# Mutating a minibinder against SecB

The target was the protein-export chaperone SecB from Enterobacteriaceae.

Target sequence: MHLKLKDNKVDELLITKTQEETELVNRINFTYSSHPVAECDTDFFVKFDFTLTSDRGFKFKLLHDFIFECDEPLDESFWKGSFHKINAPAIAYPYLRAFVSTVLLNAGLESVTLPSINFVEMAKKMDSESEN

Starting binder sequence: QTIILNPTKMDKSSEGGVIRARGNMSYVIIPDDDDDDYDDIEVLSATIDIIQDEETGEILEVTITLEERRKKKKQ

Modelled complex:
Amino acid sequence: MHLKLKDNKVDELLITKTQEETELVNRINFTYSSHPVAECDTDFFVKFDFTLTSDRGFKFKLLHDFIFECDEPLDESFWKGSFHKINAPAIAYPYLRAFVSTVLLNAGLESVTLPSINFVEMAKKMDSESEN
Amino acid sequence: QTIILNPTKMDKSSEGGVIRARGNMSYVIIPDDDDDDYDDIEVLSATIDIIQDEETGEILEVTITLEERRKKKKQ
């Protein structure tokens, strides 16, 4: 099976001033989901919802969409496999991370250490837990 | 500094047609990243929450939350 990143688009990008109240903490919330395309057996979406609440008094919100195309139909075995939960987000996440860093730099905001995620270990934990 | 998040044991449950897996993440901090030369990073919490459609296997949502405190120089 061969995945191709077909398209990526920023759907929303917001930077807003927040009250610097009890914020001694940077909070990074990183959400993604994968979805089939209803009438296309070869395409799926990975949608990222990224939020940073900075201890510097700003909130950064980014919706970043990634469309993948497979060279094979997406059937039940695909959805039980690792491509949609590991390979696709692993391909997309570095682009998201670089984009956030670039926007913060160009916006004159202090950069934040964005985590690297061990997607391979994540898949192992999901599979190991289900064997019980 | 670079922070690498690794999932650990996840607790799974099935409800409402979905499987939810939740857990804490372990982390490693690699100090030779120079994004913030003099700041130490303290990870306060790192969690993962996965929701998957029970019938299709579709990943409905993966949420990773990181709370960190930067040890700043005295202001």

All structures and effects on binding described here were computed, not measured.

## K9Y

The first variant placed tyrosine at the binder's Lys9, a loop residue that only grazed SecB Glu129. Predicted affinity was about the same, and the starting sequence remained the working design. The tyrosine found no lasting contact, which suggested that this position contributed little with either side chain.

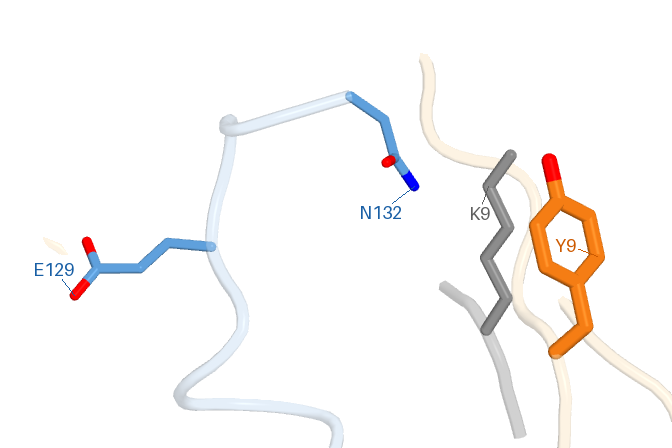
K9Y near SecB Glu129 and Asn132, with the old side chain in gray, the new one in orange and target residues in blue. In every panel, a dashed line is a polar contact in that particular model; the text goes by what most predictions agree on, which may be fewer bonds.

## E58F

Glu58, in a binder loop, hydrogen-bonded to SecB His35 and rested against Trp79. Changing it to phenylalanine left the modelled interaction about as strong, and the mutation was not kept. The ring lay against the target's Pro36 and Trp79, so added nonpolar contact may have offset the lost hydrogen bond.

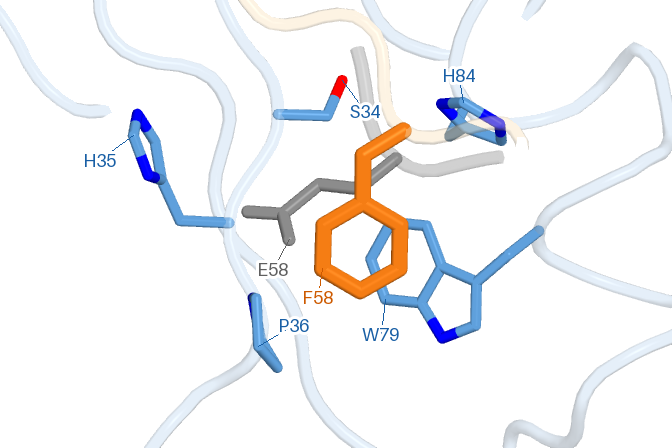
E58F beside SecB His35, Pro36 and Trp79.

## M10A

The binder's loop residue Met10, which lay against SecB Lys125, was shortened to alanine. The modelled interface deteriorated, so methionine stayed. Alanine merely brushed the target's Glu129. Lysine offers a hydrocarbon stretch below its charged tip, and methionine probably supplied the reach needed to cover it.

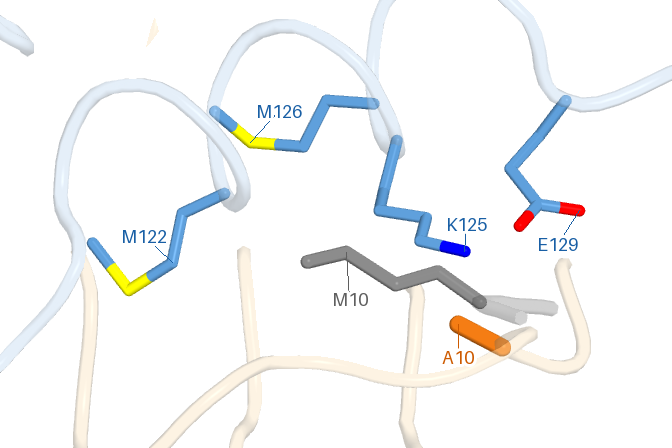
M10A with SecB Met122, Lys125, Met126 and Glu129.

## R70K

Lysine replaced Arg70, a binder loop residue that formed salt bridges with SecB Asp55 and Glu110 while sitting near the like-charged Arg56. No real change in affinity was predicted, and arginine was retained. Lysine kept only the Glu110 bridge and still neighboured Arg56, while binder Glu68 gained a hydrogen bond to the backbone of SecB Thr113. Gains and losses may have balanced.

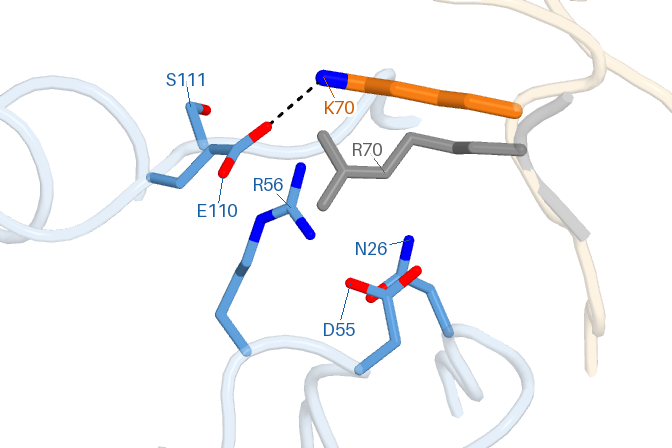
R70K among SecB Asp55, Arg56 and Glu110.

## E58S

Binder Glu58, the partner of SecB His35 and Trp79, was next changed to serine. The modelled interface was neither better nor worse, leaving the working design as it was. Serine hydrogen-bonded to the backbone of the target's Trp79. With both a large ring and a small polar group tolerated, glutamate's bond to His35 appeared dispensable.

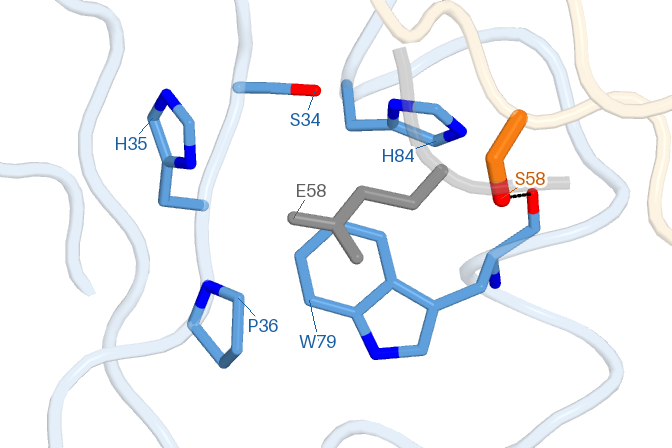
E58S near SecB His35 and Trp79.

## E67Q+E68D

Two mutations were made in the binder's fifth strand. Glu67 had contacted SecB Val25 and formed a salt bridge with Arg27, while Glu68 had paired its backbone with that of SecB Asn26. The modelled interaction got much weaker, and the variant was dropped.

The binder could not be placed reliably, so its new contacts were unknown. Glutamine lacks the charge for a salt bridge, and aspartate generally suits strands poorly. Either could have contributed.

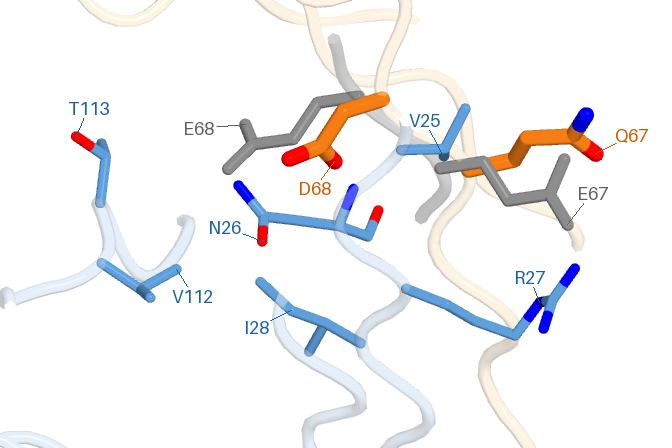
E67Q+E68D laid onto the earlier design's pose, near SecB Val25, Asn26 and Arg27.

## E58Q+E68T

This variant put glutamine at binder Glu58, next to SecB His35 and Trp79, and threonine at binder Glu68, the backbone partner of SecB Asn26. The pair was expected to enhance affinity and entered the working design.

Gln58 lay against the target's Trp79 and hydrogen-bonded to the backbones of Ser34 and Trp79. Binder Thr68 preserved the Asn26 pairing. The new loop bonds or threonine's preference for strands might have helped, but neither mutation was tested alone.

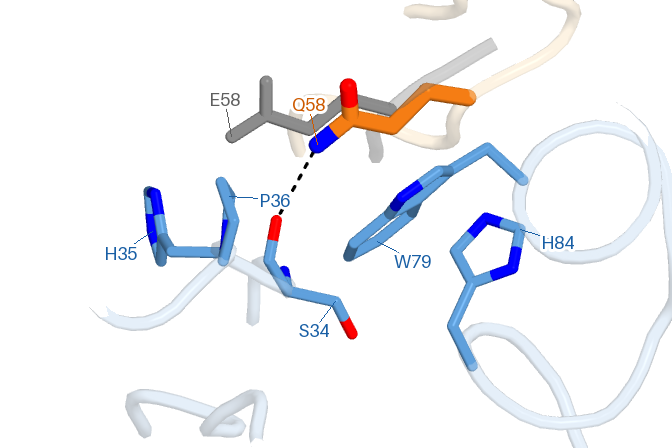
E58Q with SecB Ser34, His35 and Trp79.

## L5H+E61Q

Leu5, in the binder's first strand, sat against SecB Pro115 and made backbone hydrogen bonds with Ser116 and Asn118. It became histidine, while binder Glu61, which touched SecB Thr31 from the fifth strand, became glutamine. The modelled interface deteriorated sharply, and neither mutation was kept.

Gln61 still touched Thr31, but His5 lost leucine's contacts and only skimmed SecB Glu121. The binder's Thr2 and Ile4 now met Pro115, displacing its Ile3. The first strand seemed to have slipped out of register, perhaps because polar histidine suited the proline surface poorly.

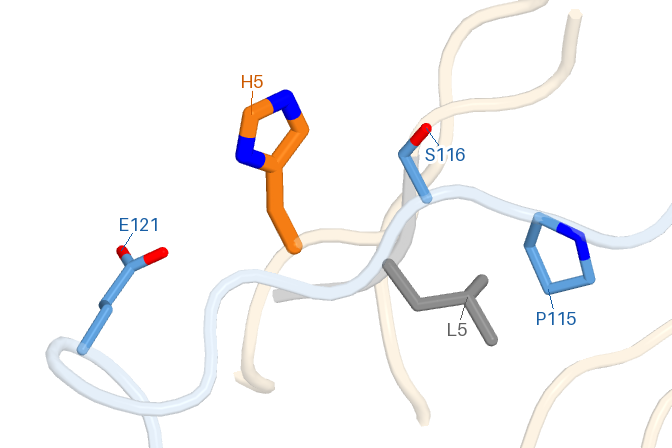
L5H with SecB Pro115, Ser116 and Glu121.

## L66R+R69N

In the binder's fifth strand, arginine replaced Leu66 and asparagine replaced Arg69. Leu66 had paired with the backbone of SecB Ile28 and nestled against Ile28 and Pro115, whereas Arg69 had hardly reached SecB Leu24. The combination was expected to reduce affinity greatly and was discarded.

No dependable bound structure emerged. Forcing a charge into a nonpolar site was a plausible cause, although a contribution from R69N could not be excluded.

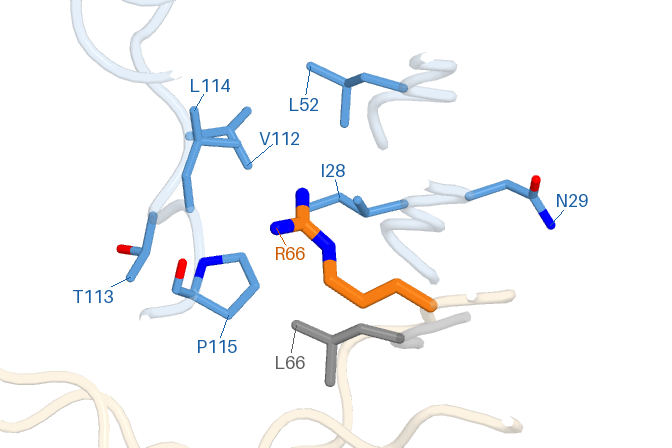
L66R laid onto the earlier design's pose, near SecB Ile28 and Pro115.

## D11Q+L44R

Asp11, in the binder's second strand, had no persistent target contact and became glutamine. Leu44, in its fourth strand, touched SecB Val25 and became arginine. The modelled interaction held steady, so the working design was unchanged.

Gln11 also lacked a partner, while Arg44 kept the Val25 contact and added a salt bridge to SecB Glu23. Such a bridge may earn little when water competes for both charges.

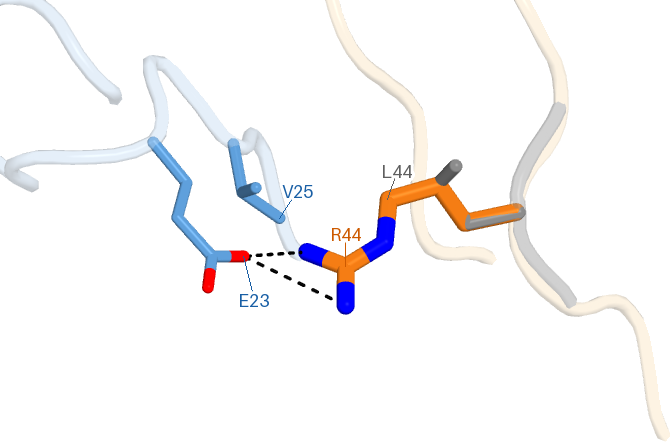
L44R beside SecB Glu23 and Val25.

## I41P

Proline was introduced at Ile41, a binder loop residue in marginal contact with SecB Thr113. The modelled interface improved, and this variant became the working design.

Pro41 itself made no stable target contact. Elsewhere, binder Arg70 gained a backbone hydrogen bond with SecB Leu24, while the binder's Ile3 and Asn6 lost some packing. These contacts did not clearly explain the gain, though proline may have stiffened the loop in a useful shape.

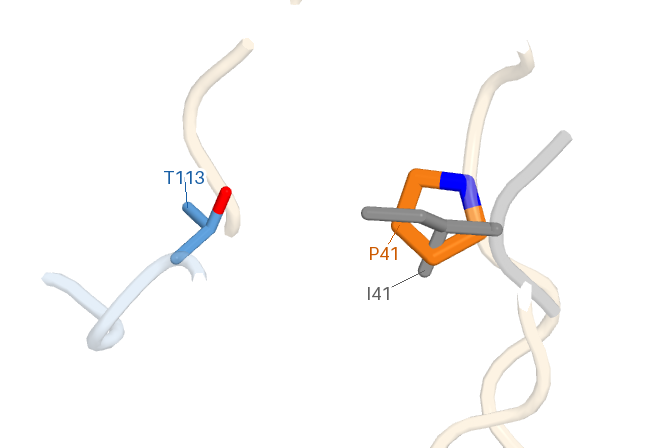
I41P near SecB Thr113.

## Q58R

Binder Gln58, which hydrogen-bonded to the backbone of SecB Ser34 and leaned on Trp79, was exchanged for arginine. Expected affinity hardly moved, and glutamine stayed. Arginine reproduced both contacts, further suggesting that charge mattered little at this position.

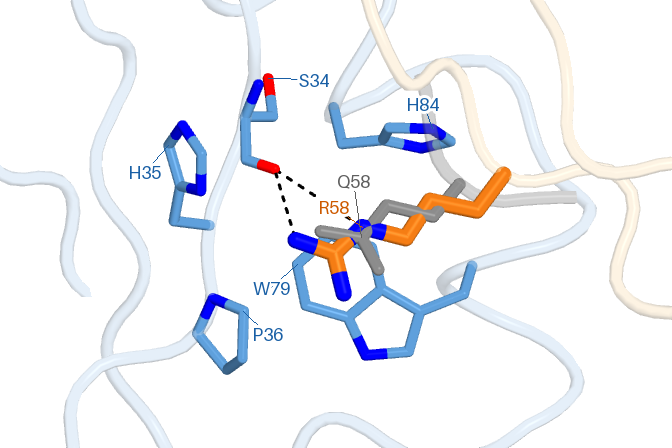
Q58R with SecB Ser34 and Trp79.

## L5M+I48D

Methionine replaced binder Leu5, the neighbour of SecB Pro115, and aspartate replaced binder Ile48, which met SecB Met122 from the fourth strand. The result was a far weaker modelled interaction, and the pair was set aside.

Met5 retained leucine's contacts and Asp48 still touched Met122, so the contacts alone did not account for the loss. Holding a carboxylate against methionine was probably costly, but Met5 might also have fitted less well.

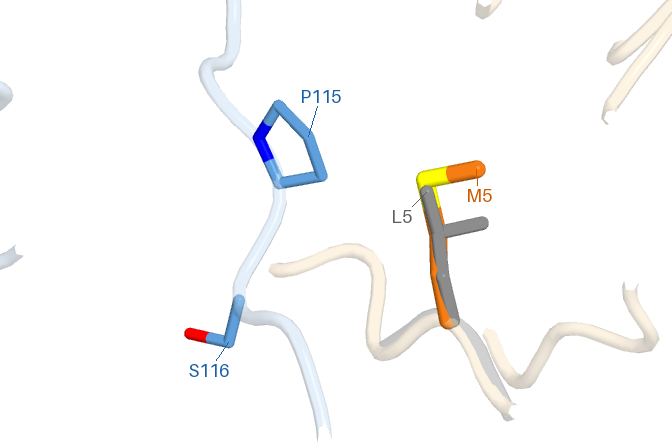
L5M beside SecB Pro115 and Ser116.

## K9L+K72R

Two binder loop lysines changed together. Lys9, by now lightly touching SecB Lys125 and Asn132, became leucine, and Lys72, resting on SecB Leu24, became arginine. These mutations were expected to reduce affinity and were not carried forward.

Leu9 made only glancing contacts, and Arg72 had no steady partner. Exposing a nonpolar side chain or losing the Leu24 contact may have outweighed contacts gained by the binder's Ile59 and Arg70.

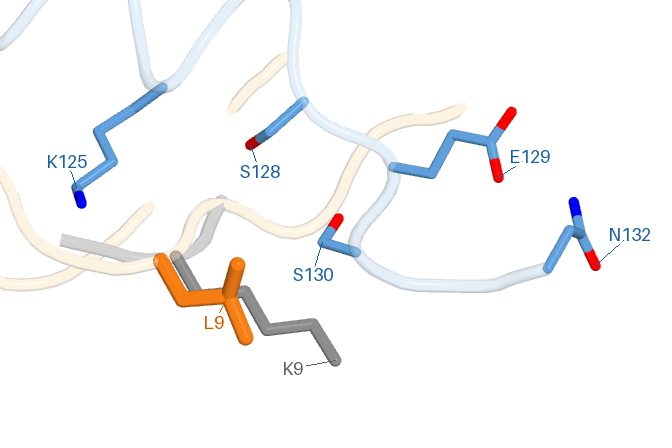
K9L near SecB Lys125, Glu129, Ser130 and Asn132.

## L5A

Binder Leu5, which covered SecB Pro115 and paired with the backbones of Ser116 and Asn118, was trimmed to alanine. The modelled interface deteriorated severely, so leucine remained.

Alanine kept the backbone hydrogen bonds but no longer reached Pro115, which binder Ile3 now touched. This single mutation isolated the leucine side chain and implied that strand pairing needed its nonpolar packing as well.

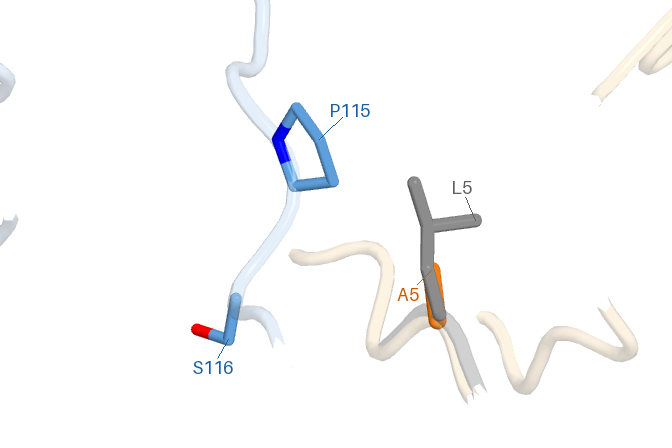
L5A with SecB Pro115 and Ser116.

## A21L+T65D

Ala21, in the binder's third strand and without a regular target contact, became leucine. Thr65, which hydrogen-bonded to SecB Asn29 from the fifth strand, became aspartate. The modelled interaction got stronger, and both mutations joined the working design.

Asp65 kept the hydrogen bond, packed against Asn29 and added a salt bridge with SecB Arg27. Leu21 only brushed SecB Lys125. Charge pairing was the more visible explanation, but the two contributions were not separated.

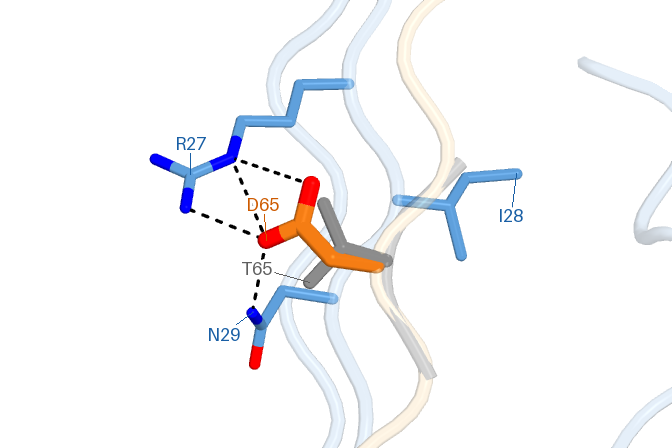
T65D beside SecB Arg27 and Asn29.

## T8L+M10G

Within one binder loop, Thr8 became leucine and Met10 became glycine. The threonine had grazed SecB Lys125, while the methionine had lain against it. A large reduction in affinity was predicted, and the variant was rejected.

Leu8 remained peripheral and Gly10 lost steady contact, although binder Pro7 now reached Lys125. As with M10A, removing methionine probably hurt, and glycine's flexibility or the new leucine may have added to the cost.

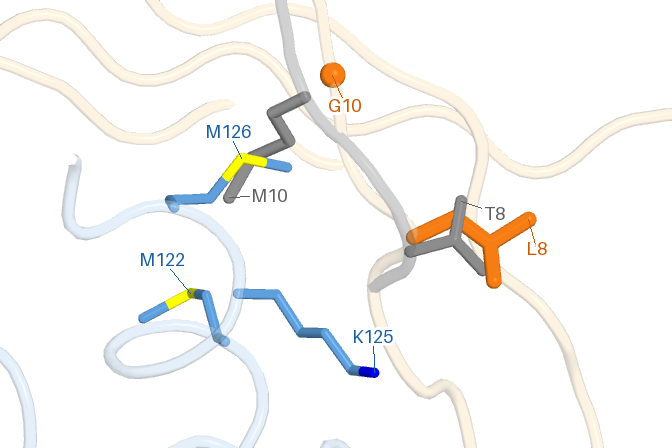
T8L+M10G near SecB Met122, Lys125 and Met126.

## T8G+I64V

Glycine replaced binder Thr8, at the fringe of SecB Lys125. Valine replaced Ile64 in the binder's fifth strand, which paired with the backbone of SecB Phe30 and contacted Phe30 and Ile117. The modelled interface deteriorated, and the working design stood.

Both positions kept their partners, but contacts shifted elsewhere, including loss of the backbone bond between binder Arg70 and SecB Leu24. Valine may have filled the nonpolar site less fully, or glycine may have loosened the loop.

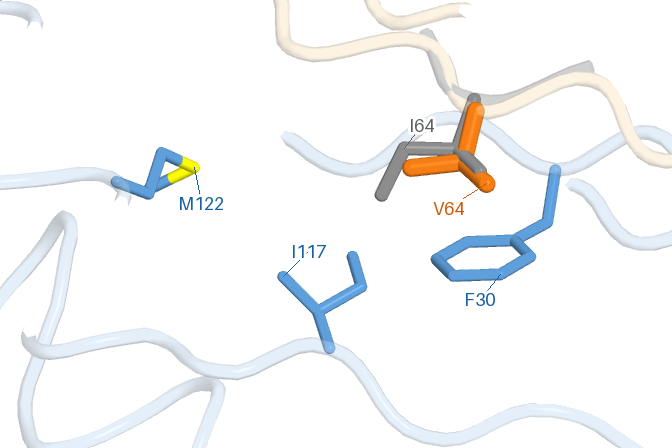
I64V with SecB Phe30, Ile117 and Met122.

## The design with A21L+I41P+E58Q+T65D+E68T

The best design overall combined E58Q+E68T, I41P and A21L+T65D. Together they were expected to enhance affinity greatly over the starting binder, and the interface was predicted with confidence.

Final binder sequence: QTIILNPTKMDKSSEGGVIRLRGNMSYVIIPDDDDDDYDDPEVLSATIDIIQDEETGQILEVTIDLETRRKKKKQ

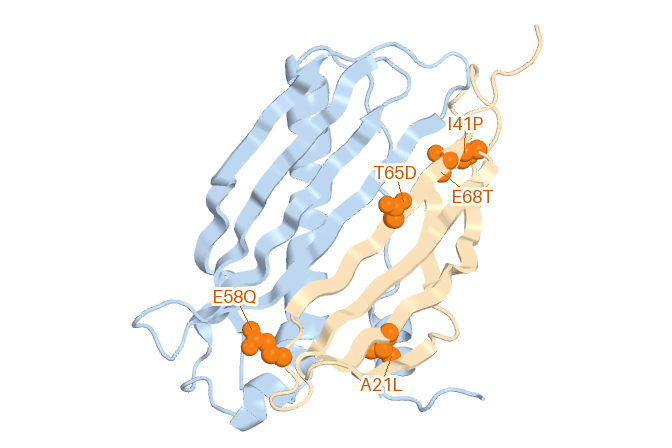
The final complex, with SecB in pale blue, the binder in pale orange and side chains that differ from the start as orange spheres.

## What the predictions favored against SecB

The predictions favored a binder that paired backbones with two stretches of SecB: its fifth strand along the target's Asn26 to Tyr32, and its first strand along Ser116 to Asn118. Sizeable nonpolar side chains accompanied this pairing. The clearest cases were binder Leu5 on SecB Pro115 and binder Met10 on SecB Lys125. Paired mutations suggested, less firmly, keeping the binder's Ile48, Ile64 and Leu66 against the target's Met122, Phe30 and Pro115, respectively.

The favored combinations also included an acid at binder position 65 facing SecB Arg27, threonine at 68 and proline at 41. Binder position 58 accepted varied side chains, and position 70 accepted either arginine or lysine.

The changes to avoid, by these predictions, were shortening the binder's Leu5 or Met10 and, probably, putting polar or charged groups against SecB's nonpolar patches or glycine in the loop at positions 8 to 10. E67Q+E68D, in the paired fifth strand, was also strongly disfavored.